# Substitutions in a minibinder against an anti-sigma factor antagonist

The target is an anti-sigma factor antagonist from a Phycisphaerae bacterium, possibly a single domain of it.

Target sequence: MAETRSPLTVTNHKDIAVVEFRESKILDELNILQIQQSLNELITSRDRCKILLDFANVEHLTSAALGMLINVNNSIRSQNGQLRLASIRPQLLEVFTITKLNKLFRILPTREEALASFE

The starting binder is an 88-residue helical protein: QSKLEKYFDIIEKIYKKLKPHKSKEVKEDLKEIKEGVKKFGKEKVEMIDKLLELFEKIDKEGGEGEKGEEEKNKLIKYLYLFLFELAQ

Structure prediction before any mutation:
Amino acid sequence: MAETRSPLTVTNHKDIAVVEFRESKILDELNILQIQQSLNELITSRDRCKILLDFANVEHLTSAALGMLINVNNSIRSQNGQLRLASIRPQLLEVFTITKLNKLFRILPTREEALASFE
Amino acid sequence: QSKLEKYFDIIEKIYKKLKPHKSKEVKEDLKEIKEGVKKFGKEKVEMIDKLLELFEKIDKEGGEGEKGEEEKNKLIKYLYLFLFELAQ
């Protein structure tokens, strides 16, 4: 009975997993753990995974959630996969830019641009 | 007790394990980021200054760290978390 609600919506665009977040606020530790588990399943189920995280629905991100994203990025890179972040809202994008997180993550303005950026 | 204080304490513990020459790039990056953080208020700048002062103090103590890239990478992660928390 505990298998019912994924925190993510995943669709495929060719060999790219396009991931959307169900919740607009990625705040609490249980939600973050569930997201990390779902992403890890995607990562391990694919060879040299290509994952696009579409942040269009995300209004707020905590530093704990950022820690999870850094872990996911490391996992993807360790298997020679590719990660893209797309559609980050202006206020959150400014925080990423000021803190130089745009050097750690490959960030694109739109889903379409992110899809085109995979090598 | 706050997330910011927790990250600060974690960063201190990690930094004590590093050799001074492995931290030079981190310190230069922090000075650059401090300029961008000014728009969020003077207290945010002061928190970065406190961190830089801590690093200078530890550098003078002549740490015994022989730890390498693993500890530097961990430091960078927690610096991102600290800065992200600071900029919110």
């Amino acid at each position: 009975m505990a298998e019912t609600r994924s925190p993510l919506t995943v669709t495929n665009h060719k060999d790219i997993a396009v991931v959307e977040f169900r919740e607009s606020k990625i705040l609490d530790e249980l939600n973050i753990l569930q997201i990390q588990q779902s992403l890890n399943e995607l990562i391990t189920s694919r060879d040299r995974c290509k994952i696009l995280l579409d942040f269009a629905n995300v209004e707020h991100l905590t530093s704990a959630a950022l820690g999870m994203l850094i872990n996911v990025n490391n996992s993807i890179r360790s298997q020679n996969g590719q990660l893209r972040l797309a559609s980050i809202r202006p206020q959150l994008l400014e925080v990423f830019t000021i803190t130089k997180l745009n050097k750690l993550f490959r960030i694109l303005p739109t889903r379409e641009e992110a899809l085109a950026s995979f090598e | 007790q706050s997330k910011l204080e927790k990250y600060f304490d974690i960063i201190e513990k990690i930094y004590k394990k590093l050799k001074p020459h492995k931290s030079k790039e981190v310190k230069e990056d922090l000075k650059e980021i401090k300029e961008g953080v000014k728009k969020f208020g003077k207290e945010k700048v002061e928190m970065i200054d406190k961190l830089l002062e801590l690093f200078e103090k530890i550098d003078k103590e002549g740490g015994e760290g022989e730890k390498g890239e693993e500890e530097k990478n961990k430091l960078i992660k927690y610096l991102y978390l600290f800065l992200f928390e600071l900029a919110q």

The site spans target residues H60 to N71 and L92 to L104, mostly in helices, with H60, L61, T62 and K100 in loops. The binder faces it with helices 2 and 4, plus Y7 of helix 1. All structures and changes in binding are computed, not measured. Each mutant is compared with the baseline, the best design up to that point.

## I33->Q + L83->T + F84->V

This mutant is predicted to perform far worse than the baseline and has no reliable pose. Binder I33 originally rests against target K100 and L83 against T99, while F84 fills a largely hydrophobic pocket including L61, L66, V95, F96 and L101. Valine probably underfills that pocket, but the other substitutions also remove nonpolar surface and may share the blame.

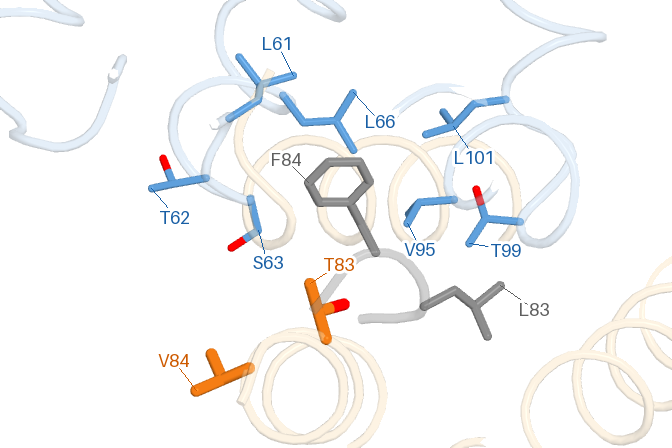
F84->V and L83->T laid onto the earlier pose near target L66, V95, T99 and L101, with old side chains gray, new ones orange and target residues blue. Dashes in these pictures mark polar contacts in a single prediction; the text follows the consensus of the predictions, so the two can differ.

## L18->I + F40->K

Predicted affinity decreases sharply, and the placement of the binder becomes uncertain. F40 in helix 2 lies against target I98, whereas L18 in helix 1 makes no lasting contact. Either the lost aromatic ring or altered packing within the binder could be responsible.

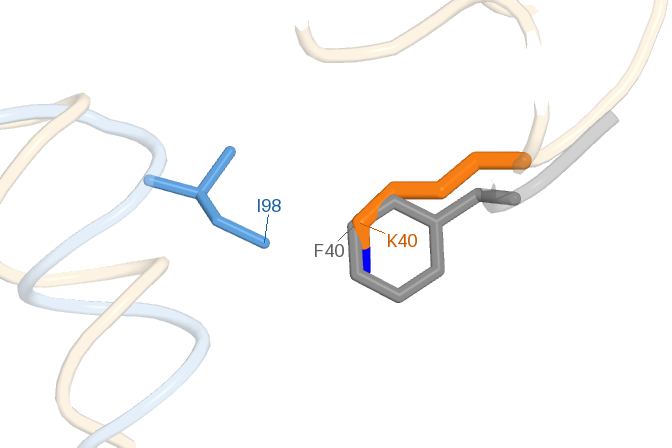
F40->K laid onto the earlier pose beside target I98.

## K3->I + Y80->W

The computed verdict is a large impairment, with no dependable complex. Binder K3 only grazes target T62 and S63, but Y80 in helix 4 covers I70, L101 and L104. Tryptophan may be too bulky there, although its effect is not isolated.

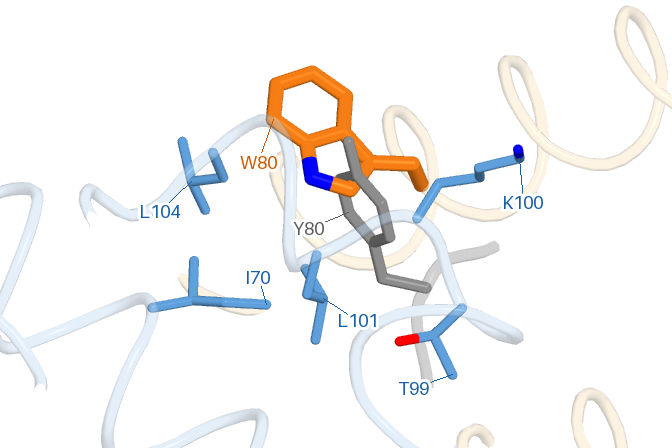
Y80->W near target I70, L101 and L104.

## F40->K + E56->D

The binder's modelled grip tightens, and this mutant becomes the baseline. K40 only brushes target E94 and I98, and position 56 in helix 3 stays off the interface. Binder D29 gains a salt bridge to K100 and Q88 settles against V95, while the bridge from K39 to E94 is lost. Lysine may suit the neighborhood of acidic E94, but neither substitution can take sole credit. Its tolerance here suggests that L18->I contributed to the earlier loss.

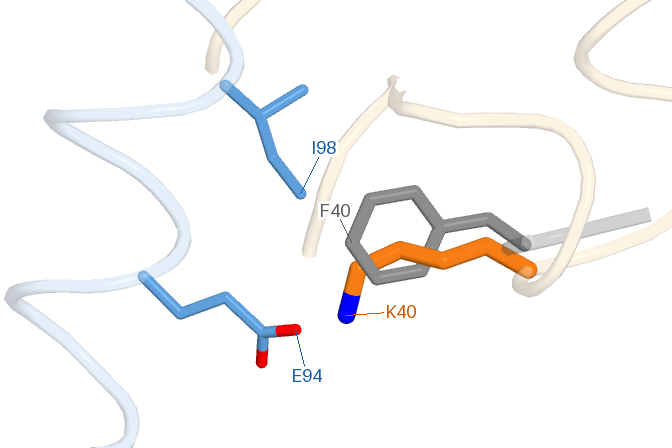
F40->K beside target E94 and I98.

## K3->S + A87->D

The predicted effect on binding is strongly negative, and no trustworthy pose emerges. Binder K3 lightly touches target T62 and S63, and A87 in helix 4 sits just beside V95, I98 and T99. A carboxylate on that mostly nonpolar surface is a plausible cause, though a role for K3 cannot be excluded.

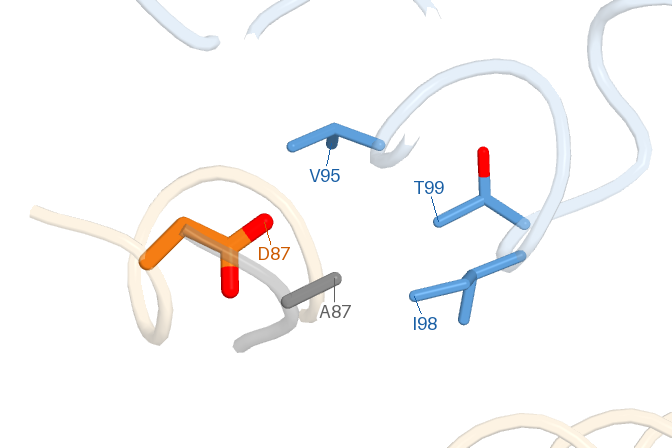
A87->D laid onto the earlier pose near target V95, I98 and T99.

## V37->I

Predicted binding goes up, and I37 is carried forward. Valine at this helix 2 position scarcely reaches target I98, whereas isoleucine packs against it. The extra carbon apparently closes a hydrophobic gap, and the gain comes despite loss of the salt bridge from binder D29 to K100.

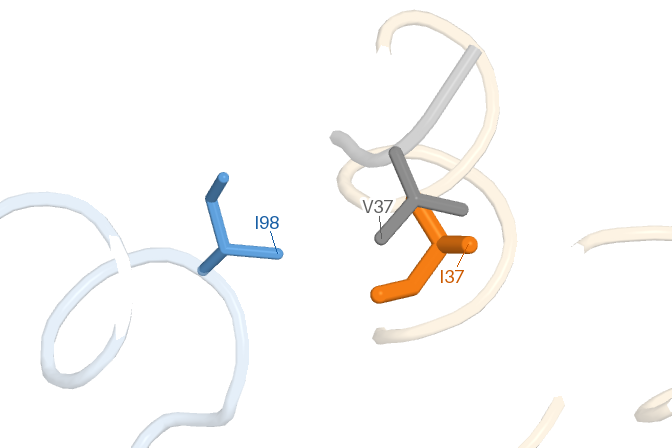
V37->I beside target I98.

## K77->N

Against the target, the N77 form is expected to perform much worse than the baseline, and it cannot be placed reliably. Lysine in helix 4 lays its aliphatic stem along target G67 and I70 and hydrogen-bonds to N71. Asparagine is probably too short to do both.

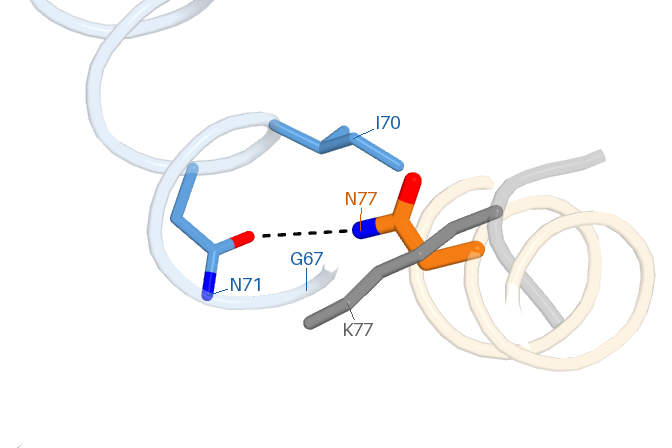
K77->N near target G67, I70 and N71.

## K22->I

Computed affinity decreases steeply. Neither side chain at this loop position holds a contact, yet the interface rearranges. Binder I48 and L52 meet target I98 and K100, respectively, while I33 leaves K100 and Y80 leaves I70. The effect appears indirect, and the contacts do not reveal its cause.

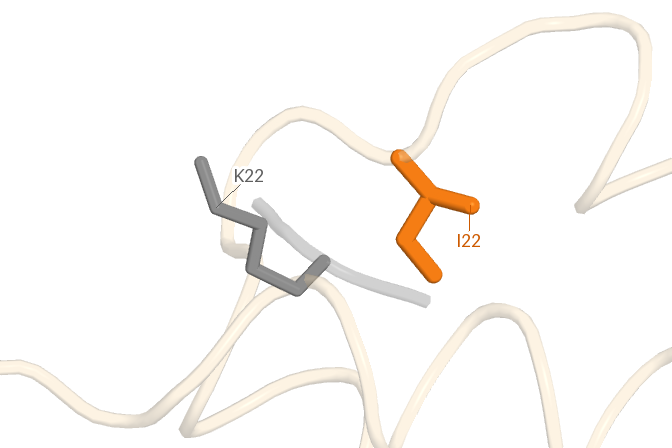
K22->I with the old binder laid onto the new pose and no target residue close enough to draw.

## K77->Q + F84->L + Q88->E

The prediction is a severe impairment, without a credible binding mode. In the baseline, binder K77 engages target G67, I70 and N71, F84 occupies the hydrophobic pocket, and terminal Q88 leans on V95. Shorter reach, poorer pocket filling and a new charge beside valine may all contribute.

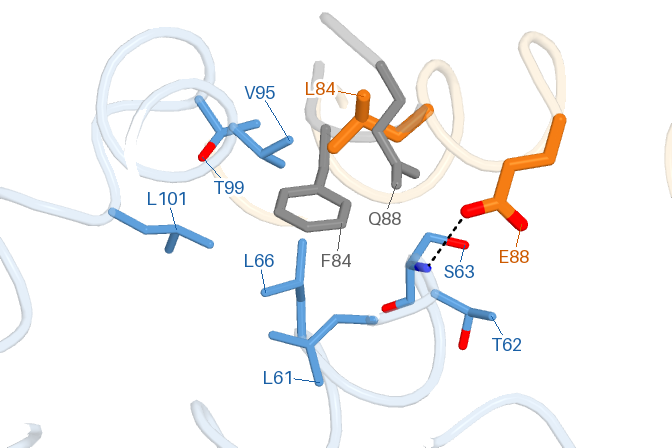
F84->L and Q88->E near target L61, L66, V95 and L101.

## L83->R

The predicted grip loosens greatly, and the pose becomes unreliable. Leucine in helix 4 sits against target T99. Arginine brings a long, charged side chain to that spot, near positive K100. Given that the earlier T83 mutant also loses ground, the position probably favors a nonpolar residue.

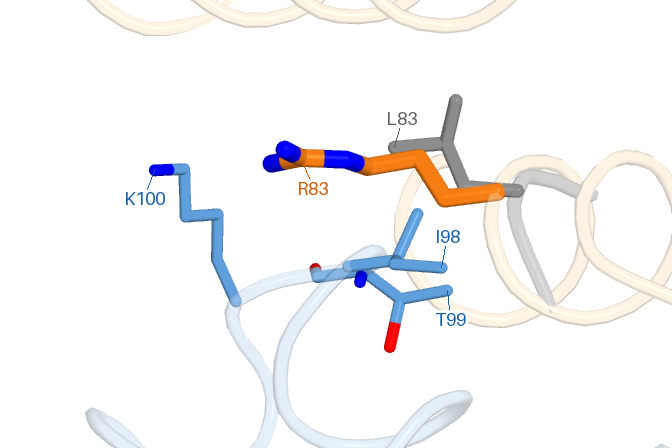
L83->R near target I98, T99 and K100.

## K39->R

The computed effect on binding is negative. Lysine in helix 2 skims target I98, and arginine keeps no stable contact. Binder Q88 gains hydrogen bonds to H60 and the L61 backbone, while K77 comes off G67. These shifts do not clearly explain the decline.

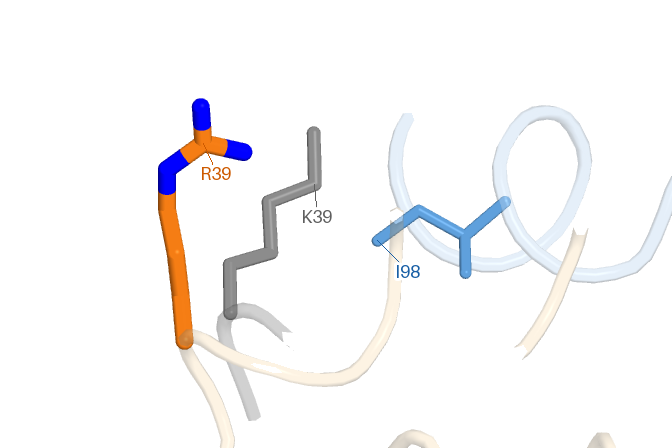
K39->R beside target I98.

## I14->L + L18->I + K22->I

Modelled binding goes down substantially. These positions, in helix 1 and the following loop, make no persistent target contact before or after. Binder I33 loses K100, while Q88 gains a hydrogen bond to the L61 backbone. Repacking within the binder is possible, but K22->I alone already gives a large predicted loss.

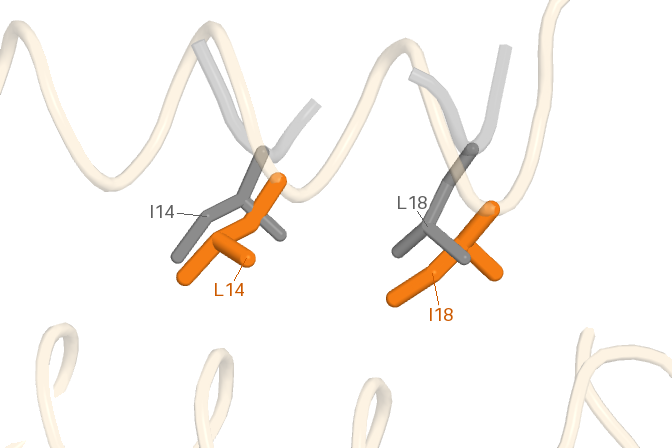
I14->L and L18->I, with no target residue close enough to draw.

## I33->W

The W33 form is predicted to fall far short of the baseline. Isoleucine in helix 2 contacts target T99 and K100, whereas tryptophan retains only K100. Binder Y80 also loses I70, and F84 loses L92. The bulky ring may disturb the seating of helix 4.

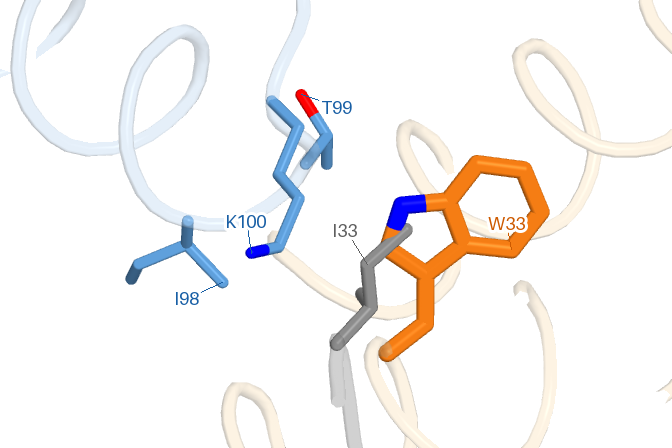
I33->W near target I98, T99 and K100.

## E85->A

Expected affinity decreases markedly. Glutamate in helix 4 lies against target S63 and hydrogen-bonds to it, while alanine hardly reaches it. The binder's L81 backbone picks up a hydrogen bond to S63, and Y80 slips off I70. The backbone bond seemingly cannot replace the carboxylate.

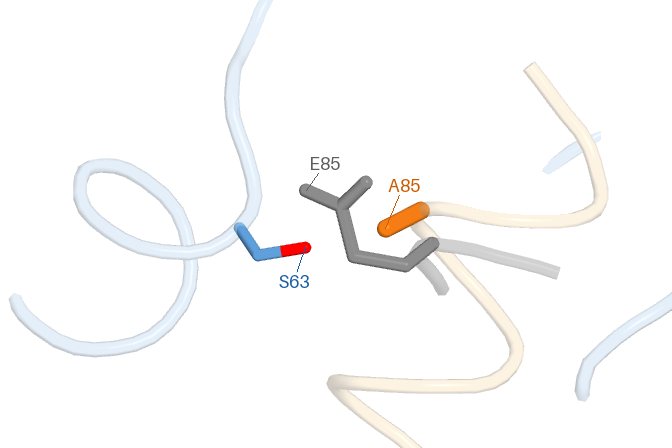
E85->A beside target S63.

## I14->L + E46->K

The modelled result is a major impairment, with the binder's position unresolved. Neither I14 in helix 1 nor E46 in helix 3 has a regular target contact in the baseline, so the interface offers no explanation. Altered internal packing or the charge reversal could be involved.

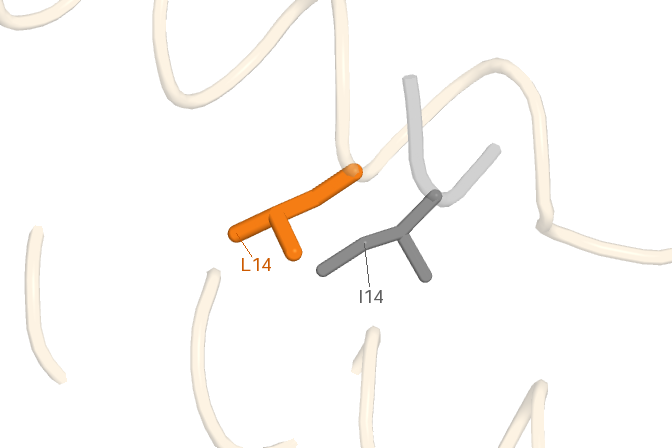
I14->L laid onto the earlier pose, with no target residue close enough to draw.

## L81->Q

The computed grip loosens. Leucine in helix 4 covers target S63, L66 and G67. Glutamine keeps S63 and G67 and hydrogen-bonds to the S63 backbone, but gives up L66. Binder F84 also loses L92, while E25 gains a salt bridge to K103. The new polar contacts apparently do not repay the lost hydrophobic ones.

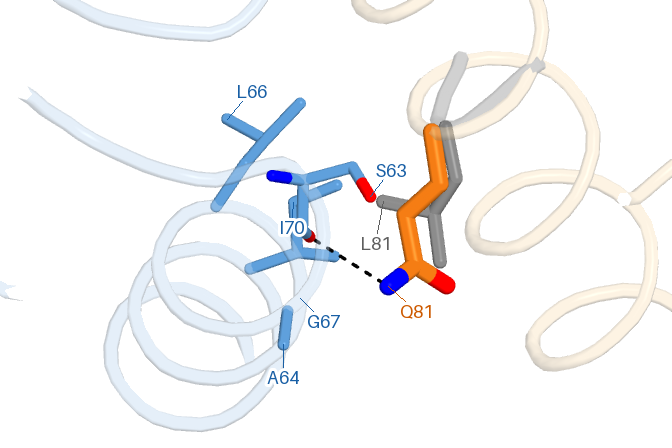
L81->Q near target S63, L66 and G67.

## K22->I + L54->Q + K74->E

The predicted effect on binding is positive, and this mutant becomes the baseline. None of these positions, in a loop, helix 3 and helix 4, steadily contacts the target in either form. Binder D29 now rests against K100 and Y80 leaves I70, which hardly explains the gain. Because K22->I alone is unfavorable, the benefit presumably depends on one or both of its partners.

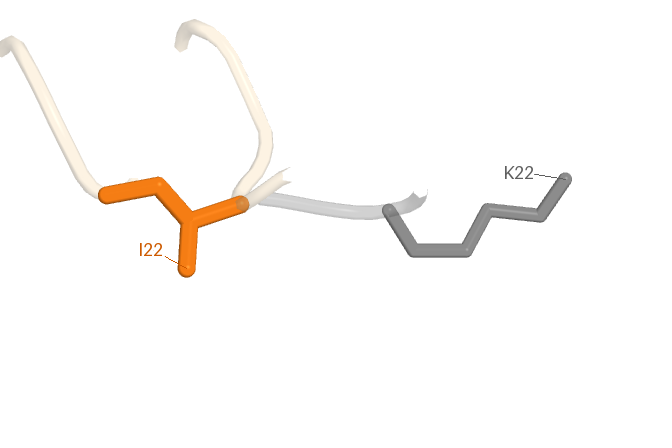
K22->I with the old binder laid onto the new pose and no target residue near enough to show.

## Final design

The best design carries K22->I + V37->I + F40->K + L54->Q + E56->D + K74->E. It is predicted to bind far better than the starting binder, with a confidently modelled interface. Binder K40 now lies against target E94 and I98 and forms a salt bridge with E94, while I37 is no longer among the steady contacts.

Final sequence: QSKLEKYFDIIEKIYKKLKPHISKEVKEDLKEIKEGIKKKGKEKVEMIDKLLEQFDKIDKEGGEGEKGEEEKNELIKYLYLFLFELAQ

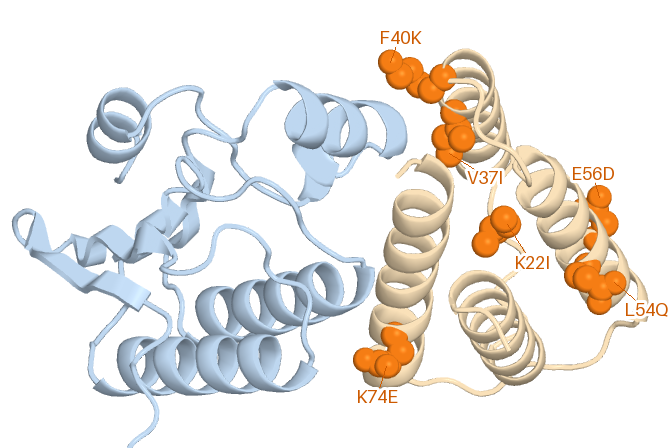
The final complex, with the target pale blue, the binder pale orange and side chains that differ from the start as orange spheres.

## What the target wants from a binder

The predictions favor a hydrophobic center on binder helix 4. F84 fills the pocket around target L61, L66, V95 and F96, flanked by Y80 on L101 and L104, L81 on L66 and G67, and L83 on T99. The evidence for keeping both aromatics comes only from combined substitutions.

At the rim, they favor polar groups with enough reach: binder K77 for target N71, E85 and Y7 for S63, E32 for K100, and K40 for E94. Helix 2 is best served by isoleucine at 33 and 37.

They disfavor polar or charged residues at binder positions 81 and 83, tryptophan at 33, shorter side chains at 77 and 85, arginine at 39 and possibly an acid at 87. Positions away from the interface also shift predicted binding in either direction, so substitutions there need to be judged in combination.